Target, a CHAD domain-containing protein: MSTSSARTPLTKFAQKRVTAAQDQLKKRMHRASKASSSDYSSYHDVRKAGKKVRYLIEFFEPVLKKKQRQSLKNLKQLQKRFGALNDVVASRDLLDAHRASLPDGVDAKAALRALKKKQIRRIKAASKLL

Starting binder, a nanobody (VHH): QVQLVESGGGLVQAGGSLRLSCAASGYTLDDSIVGWFRQAPGKEREGVAAMEISDGSTLYADSVKGRFTISRDKGKNTVYLQMDSLKPEDTATYYCAALNIDDQSPALLHWGQGTQVTVSS

A model of the two together, with the target as the first chain:
């Protein structure tokens, strides 16, 4: 009979889901560390995987083991740097999509070049966490 | 468009009771884990209770075990938090959140706007 473990099925679910999400994050980070620095999609995958781990830890905090909880500070730092990169990519995409609608006097080419330089700097900062 | 709306907060004397409601619209909670969280001024948000809606399994923070009960009404797409034997330390803004997890995709997490609970001595 499963009398010893059946009483807390949500607790076991929570612990297993956090562990699985952490393993996926490690795999995505490893893949990104090997990718070309111009390959934003692998950095985007790390950002998504990190967000999933953070949500699970925050949601299930009362029943997580100490080791699982202690990664939250590192995840917040990762989210900050990878989020900043995503913001630049989103800004480039938005500016590029609406070039024809820009007010007179706006130099879209110069703005896109400046955002590209910022993206490169933010990729470099994010890669240090890999 | 998903919305979670908390209600039932208020001012209550220590030892009293309140029942919070979390009603979902634009989204069925049937496959969700729903949690109650609280945040007091100057403190980090902490988990209070959670339920897997499909099977009714629950968890509670140690600080509220035996005093708080999470429950559901699937027909009303609503989750409740019955709070008994309230203490001043329970004073906080209470939030509900719905979490959907799929092994192949990012987790989906929706938050309510919160309801204030104040327990006076």
């Amino acid at each position: 009979m499963s009398t010893s473990s059946a009483r807390t099925p949500l607790t076991k679910f929570a612990q297993k889901r956090v562990t699985a999400a952490q393993d996926q994050l490690k795999k995505r980070m490893h893949r990104a560390s090997k990718a070309s620095s111009s390959d934003y999609s692998s950095y985007h995958d790390v950002r998504k995987a990190g967000k999933k781990v953070r949500y699970l830890i925050e949601f299930f905090e009362p029943v997580l083991k100490k080791k699982q909880r202690q990664s939250l500070k590192n995840l917040k730092q990762l989210q900050k740097r990878f989020g900043a990169l995503n913001d630049v990519v989103a800004s480039r995409d938005l500016l590029d999509a609406h070039r024809a609608s820009l007010p007179d006097g706006v130099d879209a080419k110069a703005a896109l070049r400046a955002l590209k330089k910022k993206q490169i700097r933010r990729i470099k900062a994010a890669s240090k966490l890999l | 468009q998903v919305q979670l709306v908390e209600s039932g907060g208020g001012l209550v004397q220590a030892g009293g009771s309140l029942r919070l409601s979390c009603a979902a619209s634009g989204y069925t909670l049937d496959d969700s884990i729903v949690g109650w969280f609280r945040q007091a001024p100057g403190k980090e948000r902490e988990g209070v209770a959670a339920m897997e809606i499909s099977d009714g399994s629950t968890l509670y923070a140690d600080s509220v075990k035996g005093r708080f009960t999470i429950s559901r009404d699937k027909g009303k797409n609503t989750v409740y938090l019955q709070m008994d034997s309230l203490k001043p330390e329970d004073t906080a803004t209470y939030y509900c959140a719905a979490l959907n997890i799929d092994d192949q995709s990012p987790a989906l997490l929706h938050w309510g706007q919160g309801t204030q609970v104040t327990v006076s001595s």

The site is a mostly helical surface where the target's Leu10, Phe13, Tyr55, Leu56, Phe59 and Phe60 form a hydrophobic patch, bordered by positively charged Arg17 and Lys52. The nanobody initially covers it with Ile33 from CDR1, Phe37 from the framework, Leu59 from CDR2, and Ala97, Leu99, Ile101 and Leu109 from CDR3. Residues are numbered sequentially along each chain, without an antibody numbering scheme.

All structures and outcomes here are computed predictions, with no experiment to confirm them. Each design is made by replacing binder residues in the running best, beginning with the starting nanobody.

## Positions 101 and 108

What happens with threonine in place of Ile101 and serine in place of Leu108?

This design is a better predicted binder and becomes the running best. Ile101 rests against the target's Leu56. Thr101 keeps that contact, adds packing against target Lys52, and forms hydrogen bonds with target Arg17 and Lys52, partly through backbone atoms. Ser108 grazes target Tyr55, where leucine has no lasting contact. Threonine, part polar and part hydrophobic, plausibly suits the edge of the patch, though either replacement could be responsible.

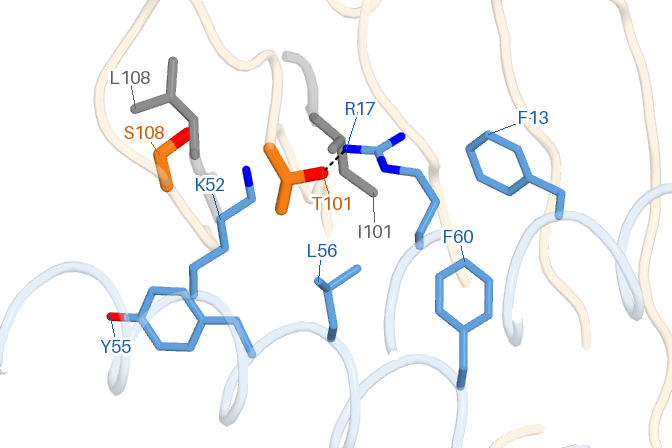
Threonine in place of Ile101 and serine in place of Leu108, with old side chains gray, new ones orange, and target residues including Arg17, Lys52, Tyr55 and Leu56 blue. These views use one predicted model apiece and draw its polar contacts as dashes; the text follows the consensus of the predictions, so the two can differ.

## Position 108

How does the design fare with valine in place of Ser108?

It is a poorer predicted binder, so serine stays. Both side chains only brush the target's Tyr55, but with valine the binder's Thr101 stops packing against target Lys52 and Leu56. This suggests that position 108 acts indirectly, through the shape of CDR3.

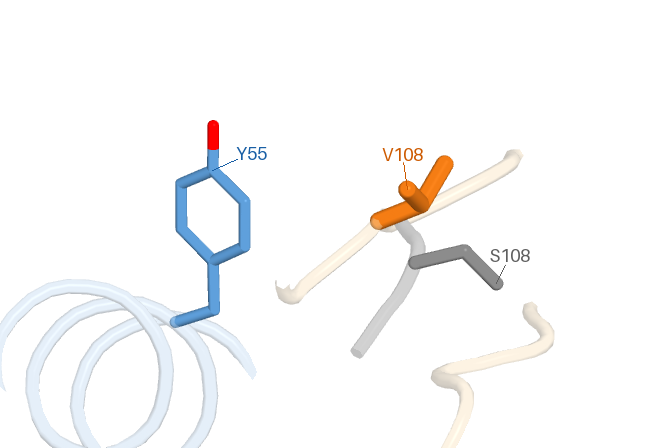
Valine in place of Ser108, beside target Tyr55.

## Positions 33 and 109

What follows from tryptophan in place of Ile33 and isoleucine in place of Leu109?

The pair gives a poorer predicted binder and is dropped. In the running best, Ile33 sits against the target's Phe13, Phe59 and Phe60, and Leu109 against its Tyr55 and Phe59. The new design cannot be placed reliably on the target. Tryptophan may be too bulky among the phenylalanines, or isoleucine's branching may fit less well.

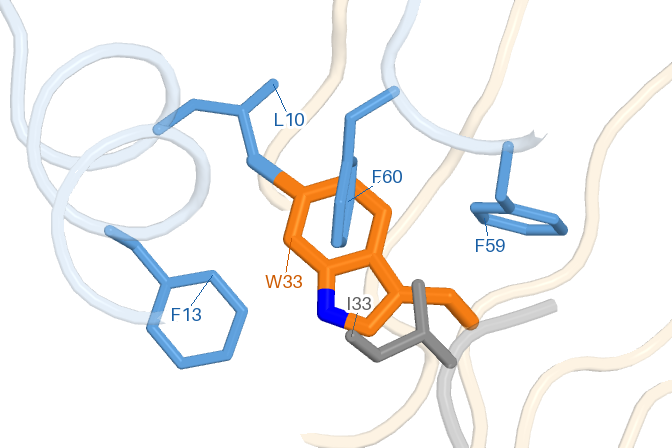
Tryptophan in place of Ile33, with target Leu10, Phe13, Phe59 and Phe60.

## Positions 103 and 108

What is the effect of asparagine in place of Asp103 and arginine in place of Ser108?

The result is a poorer predicted binder, and neither is kept. The salt bridge from Asp103 to target Lys52 becomes a hydrogen bond, Arg108 finds no stable partner, and the binder's Thr101 loses its packing against target Lys52 and Leu56. Making the loop more positive near a lysine may be unfavorable, but the two replacements cannot be separated.

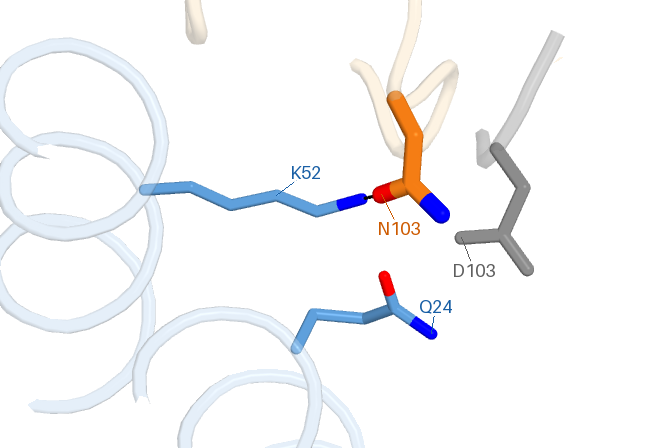
Asparagine in place of Asp103, with target Gln24 and Lys52.

## Positions 57 and 108

Where do aspartate in place of Ser57 and asparagine in place of Ser108 leave the design?

They make it a far poorer predicted binder, and both serines remain. Ser57 lightly touches the target's Pro9 and Leu10, and Ser108 its Tyr55. No dependable arrangement of the new complex emerges, and such faint original contacts do not explain so large a loss.

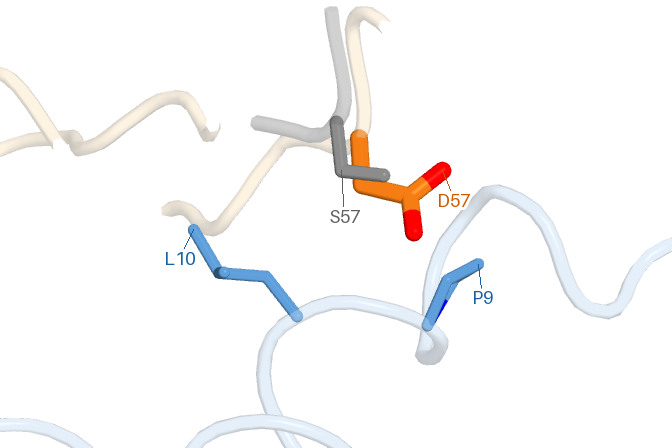
Aspartate in place of Ser57, near target Pro9 and Leu10.

## Positions 34 and 99

How does a design with serine in place of Val34 and tryptophan in place of Leu99 compare?

It is a much poorer predicted binder than the running best, which stands. Leu99 lies against the target's Tyr55 and Phe59, while Val34 just reaches that phenylalanine. With the replacements, the nanobody's placement is uncertain. Tryptophan could crowd the aromatic rings, and serine could weaken the nanobody's own hydrophobic packing.

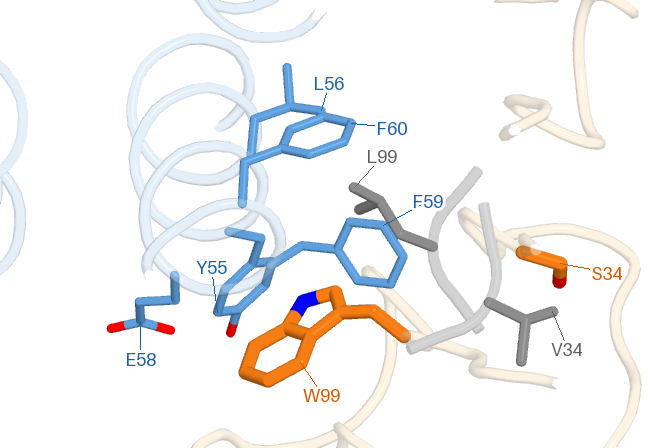
Tryptophan in place of Leu99 and serine in place of Val34, with target Tyr55, Leu56, Phe59 and Phe60.

## Positions 102 and 109

What comes of asparagine in place of Asp102 and serine in place of Leu109?

A far poorer predicted binder results, and it is set aside. Asp102 only skims target Arg17, whereas Leu109 covers target Tyr55 and Phe59. The new contacts cannot be read with confidence. Losing a hydrophobic side chain over two aromatic rings seems the likelier cause, although it is not tested alone.

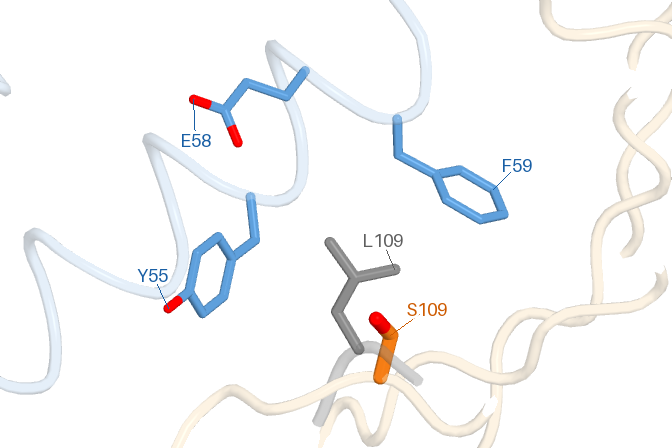
Serine in place of Leu109, with target Tyr55, Glu58 and Phe59.

## Position 99

What does proline in place of Leu99 do by itself?

This single replacement yields a far poorer predicted binder, so leucine stays. Its packing against the target's Tyr55 and Phe59 gives way to a complex with no well-defined arrangement. Proline restricts the backbone and lacks an amide hydrogen, so it probably distorts CDR3 as well as removing leucine's contacts.

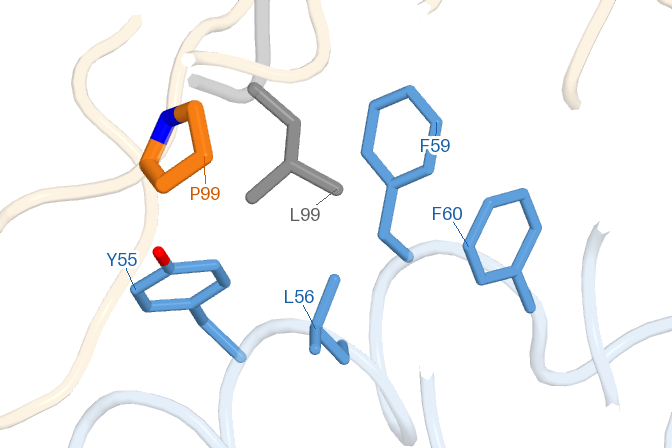
Proline in place of Leu99, with target Tyr55, Leu56, Phe59 and Phe60.

## Positions 58 and 108

How does the prediction respond to isoleucine in place of Thr58 and methionine in place of Ser108?

The design is a poorer predicted binder and is not carried forward. Ile58 loses threonine's faint contact with target Arg7 and Leu10, and Met108, like serine, hardly meets target Tyr55. The nanobody shifts, bringing its Leu59 against target Pro9 but taking its Thr101 off target Leu56. The added hydrophobic surface apparently finds little to cover.

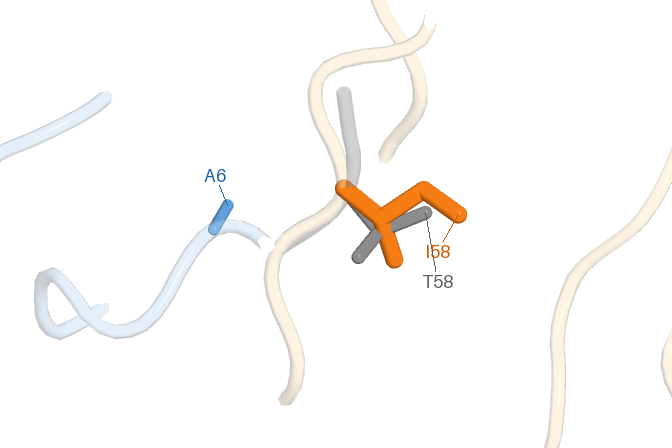
Isoleucine in place of Thr58 near target Ala6, with the old binder laid onto the new pose.

## Positions 99 and 101

What results from tyrosine in place of Leu99 and tryptophan in place of Thr101?

Together they give a poorer predicted binder, leaving the running best unchanged. There, Leu99 contacts target Tyr55 and Phe59, and Thr101 hydrogen bonds to target Arg17 and Lys52 while packing against Lys52 and Leu56. The new design has no trustworthy position on the target, perhaps because there is too little room for two large rings.

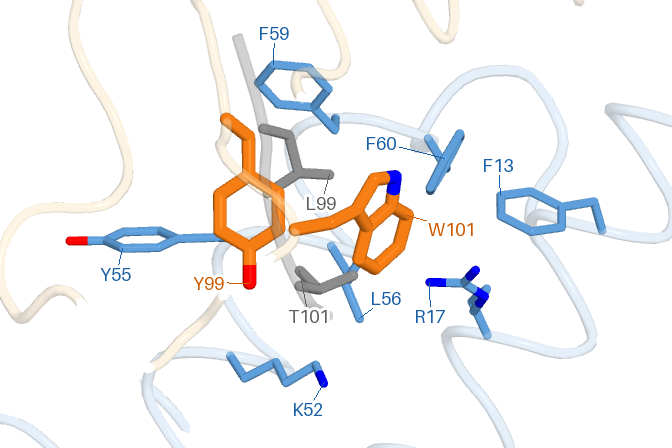
Tryptophan in place of Thr101 and tyrosine in place of Leu99, with target residues including Arg17, Lys52, Tyr55 and Phe59.

## Positions 33 and 52

What happens with valine in place of Ile33 and leucine in place of Glu52?

The design is about as good a predicted binder as the running best, which is retained. Val33 keeps isoleucine's contacts with target Phe13, Phe59 and Phe60 and adds Leu10. Binder position 52 trades a light touch on target Phe13 for one on Leu10. Elsewhere, the binder's Ser57, Leu59 and Thr101 gain contact with target Pro9, Met1 and Phe13 respectively, but Thr101 loses its hold on target Lys52 and Leu56. The gains and losses may cancel.

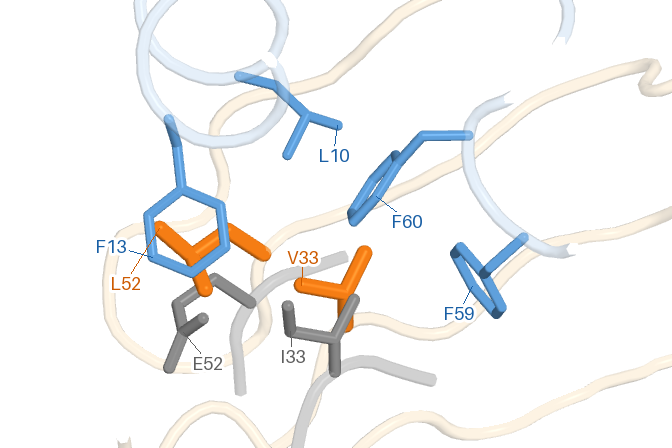
Valine in place of Ile33 and leucine in place of Glu52, with target Leu10, Phe13, Phe59 and Phe60.

## Positions 99 and 107

How does proline in place of Leu99 fare alongside methionine in place of Ala107?

The combination is a much poorer predicted binder and is discarded. Leu99 packs against target Tyr55 and Phe59, and Ala107 tucks against target Lys52 and Tyr55, but the altered nanobody cannot be positioned with any certainty. Proline alone already causes a large loss, so this says little about methionine except that it offers no rescue.

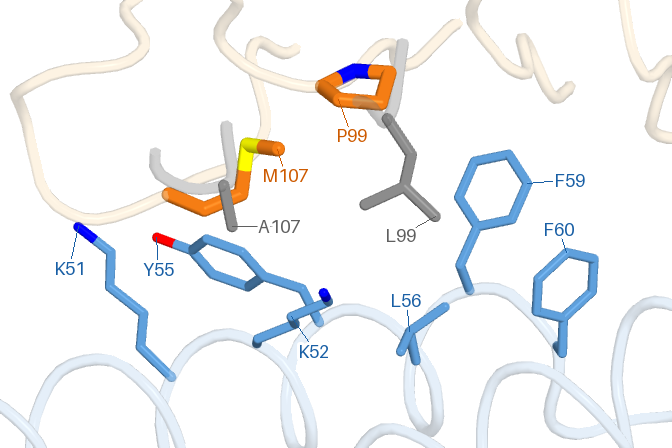
Proline in place of Leu99 and methionine in place of Ala107, laid onto the earlier pose, with target residues including Lys51, Lys52, Tyr55 and Phe59.

## Positions 108 and 109

What is the outcome with glycine in place of Ser108 and phenylalanine in place of Leu109?

This is a poorer predicted binder, and the running best holds. Ser108 is at the fringe of target Tyr55, and Leu109 presses on that ring and target Phe59. The new complex is too uncertain to show what succeeds those contacts. Glycine may loosen the loop, or a rigid ring may fit worse than leucine.

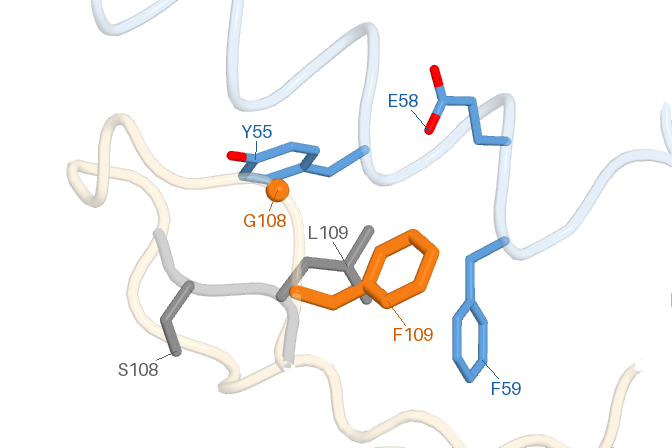
Phenylalanine in place of Leu109 and glycine in place of Ser108, laid onto the earlier pose, with target Tyr55, Glu58 and Phe59.

## Positions 33 and 99

What follows from leucine in place of Ile33 and valine in place of Leu99?

The pair makes a better predicted binder, and both enter the running best. Leu33 meets the same target residues as isoleucine: Phe13, Phe59 and Phe60. Val99 retains target Tyr55 and Phe59 and adds Leu56. The nanobody shifts, and its framework residues Phe37 and Arg45 now reach target Pro62. Reshaping these side chains while keeping them aliphatic may let the surfaces settle together, though neither replacement can be credited alone.

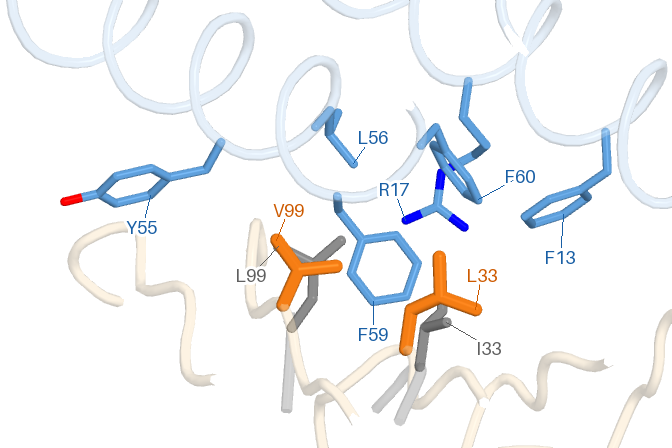
Leucine in place of Ile33 and valine in place of Leu99, with target residues including Phe13, Tyr55, Leu56, Phe59 and Phe60.

## Positions 101 and 109

How does the design fare with asparagine in place of Thr101 and glycine in place of Leu109?

It becomes a far poorer predicted binder, so neither is adopted. In the running best, Thr101 now rests on target Lys52 and Leu56, and Leu109 on target Tyr55, Glu58 and Phe59. The new design finds no convincing fit. Glycine removes a side chain altogether and asparagine lacks threonine's methyl group, so both may cost hydrophobic packing.

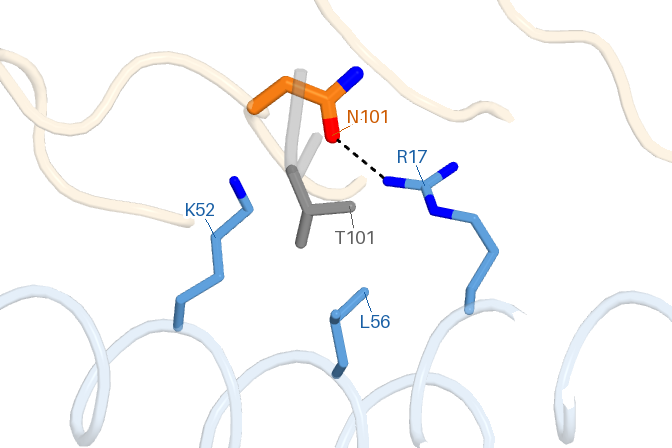
Asparagine in place of Thr101, with target Arg17, Lys52 and Leu56.

## Position 102

What does serine in place of Asp102 do by itself?

It produces a better predicted binder, which becomes the running best. Asp102 has no persistent target contact at this stage, and Ser102 only grazes target Lys52. The contacts do not explain the gain, though a small neutral residue may suit the loop's shape.

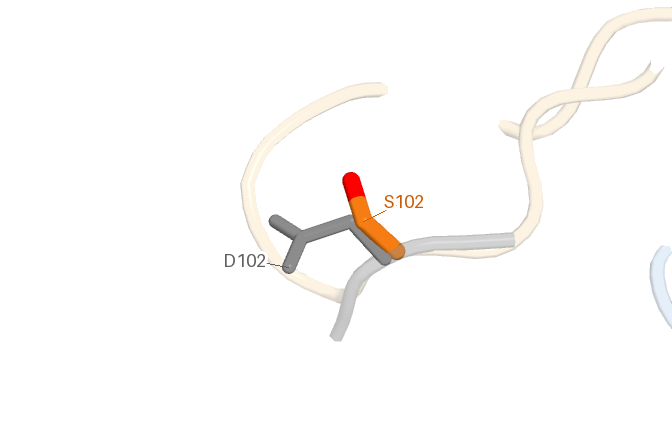
Serine in place of Asp102, with no target residue close enough to be drawn.

## Position 58

What is the effect of alanine in place of Thr58?

The design is neither a clearly better nor a clearly poorer predicted binder, and threonine stays. Neither side chain keeps in contact with the target, which is consistent with the lack of change.

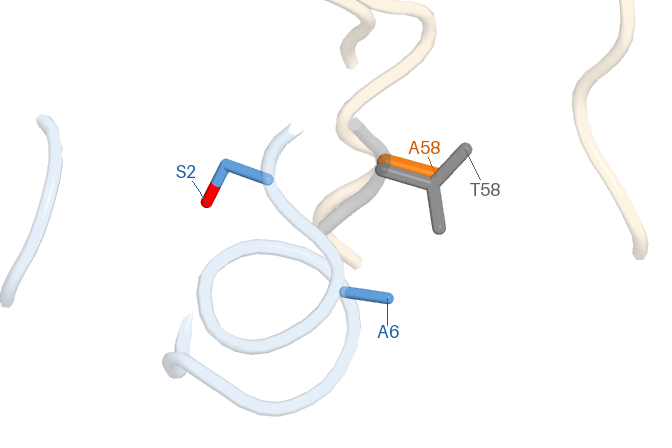
Alanine in place of Thr58, with target Ser2 and Ala6.

## What this target wants

The best design overall carries leucine in place of Ile33, valine in place of Leu99, threonine in place of Ile101, and serine in place of both Asp102 and Leu108. It is a far better predicted binder than the starting nanobody, although confidence in its modelled interface is only moderate.

Its sequence: QVQLVESGGGLVQAGGSLRLSCAASGYTLDDSLVGWFRQAPGKEREGVAAMEISDGSTLYADSVKGRFTISRDKGKNTVYLQMDSLKPEDTATYYCAAVNTSDQSPASLHWGQGTQVTVSS

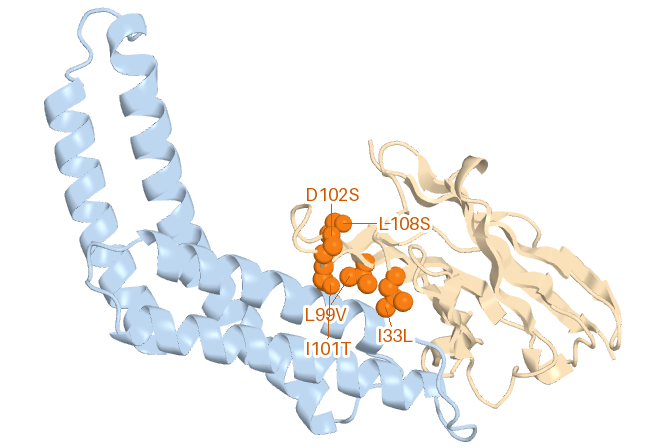
The whole final complex, with the target pale blue, the binder pale orange, and side chains that differ from the start as orange spheres.

The predictions favor medium-sized aliphatic side chains over the target's aromatic patch. The binder's Leu33, Val99 and Leu109 surround target Phe59, helped by its Phe37 and Ala97, and between them also cover target Phe13, Tyr55, Leu56 and Phe60. Around this core, binder Leu59 meets target Pro9, Leu10 and Phe13, while binder Phe37 and Arg45 meet target Pro62.

At the positively charged rim, the favored design uses compact or acidic side chains. Its Thr101 and Ala107 pack against target Lys52, its Asp103 forms a salt bridge with that lysine, and its Glu52 forms one with target Arg17. Serine is the preferred residue among those tried at binder positions 102 and 108, despite making little contact.

The clearest things to avoid in the binder are proline at 99 and valine at 108, each unfavorable on its own. With less certainty, since they appear only in paired replacements, the predictions also disfavor large aromatic residues at 33, 99 and 101, loss of the charge at 103, and departures from leucine at 109.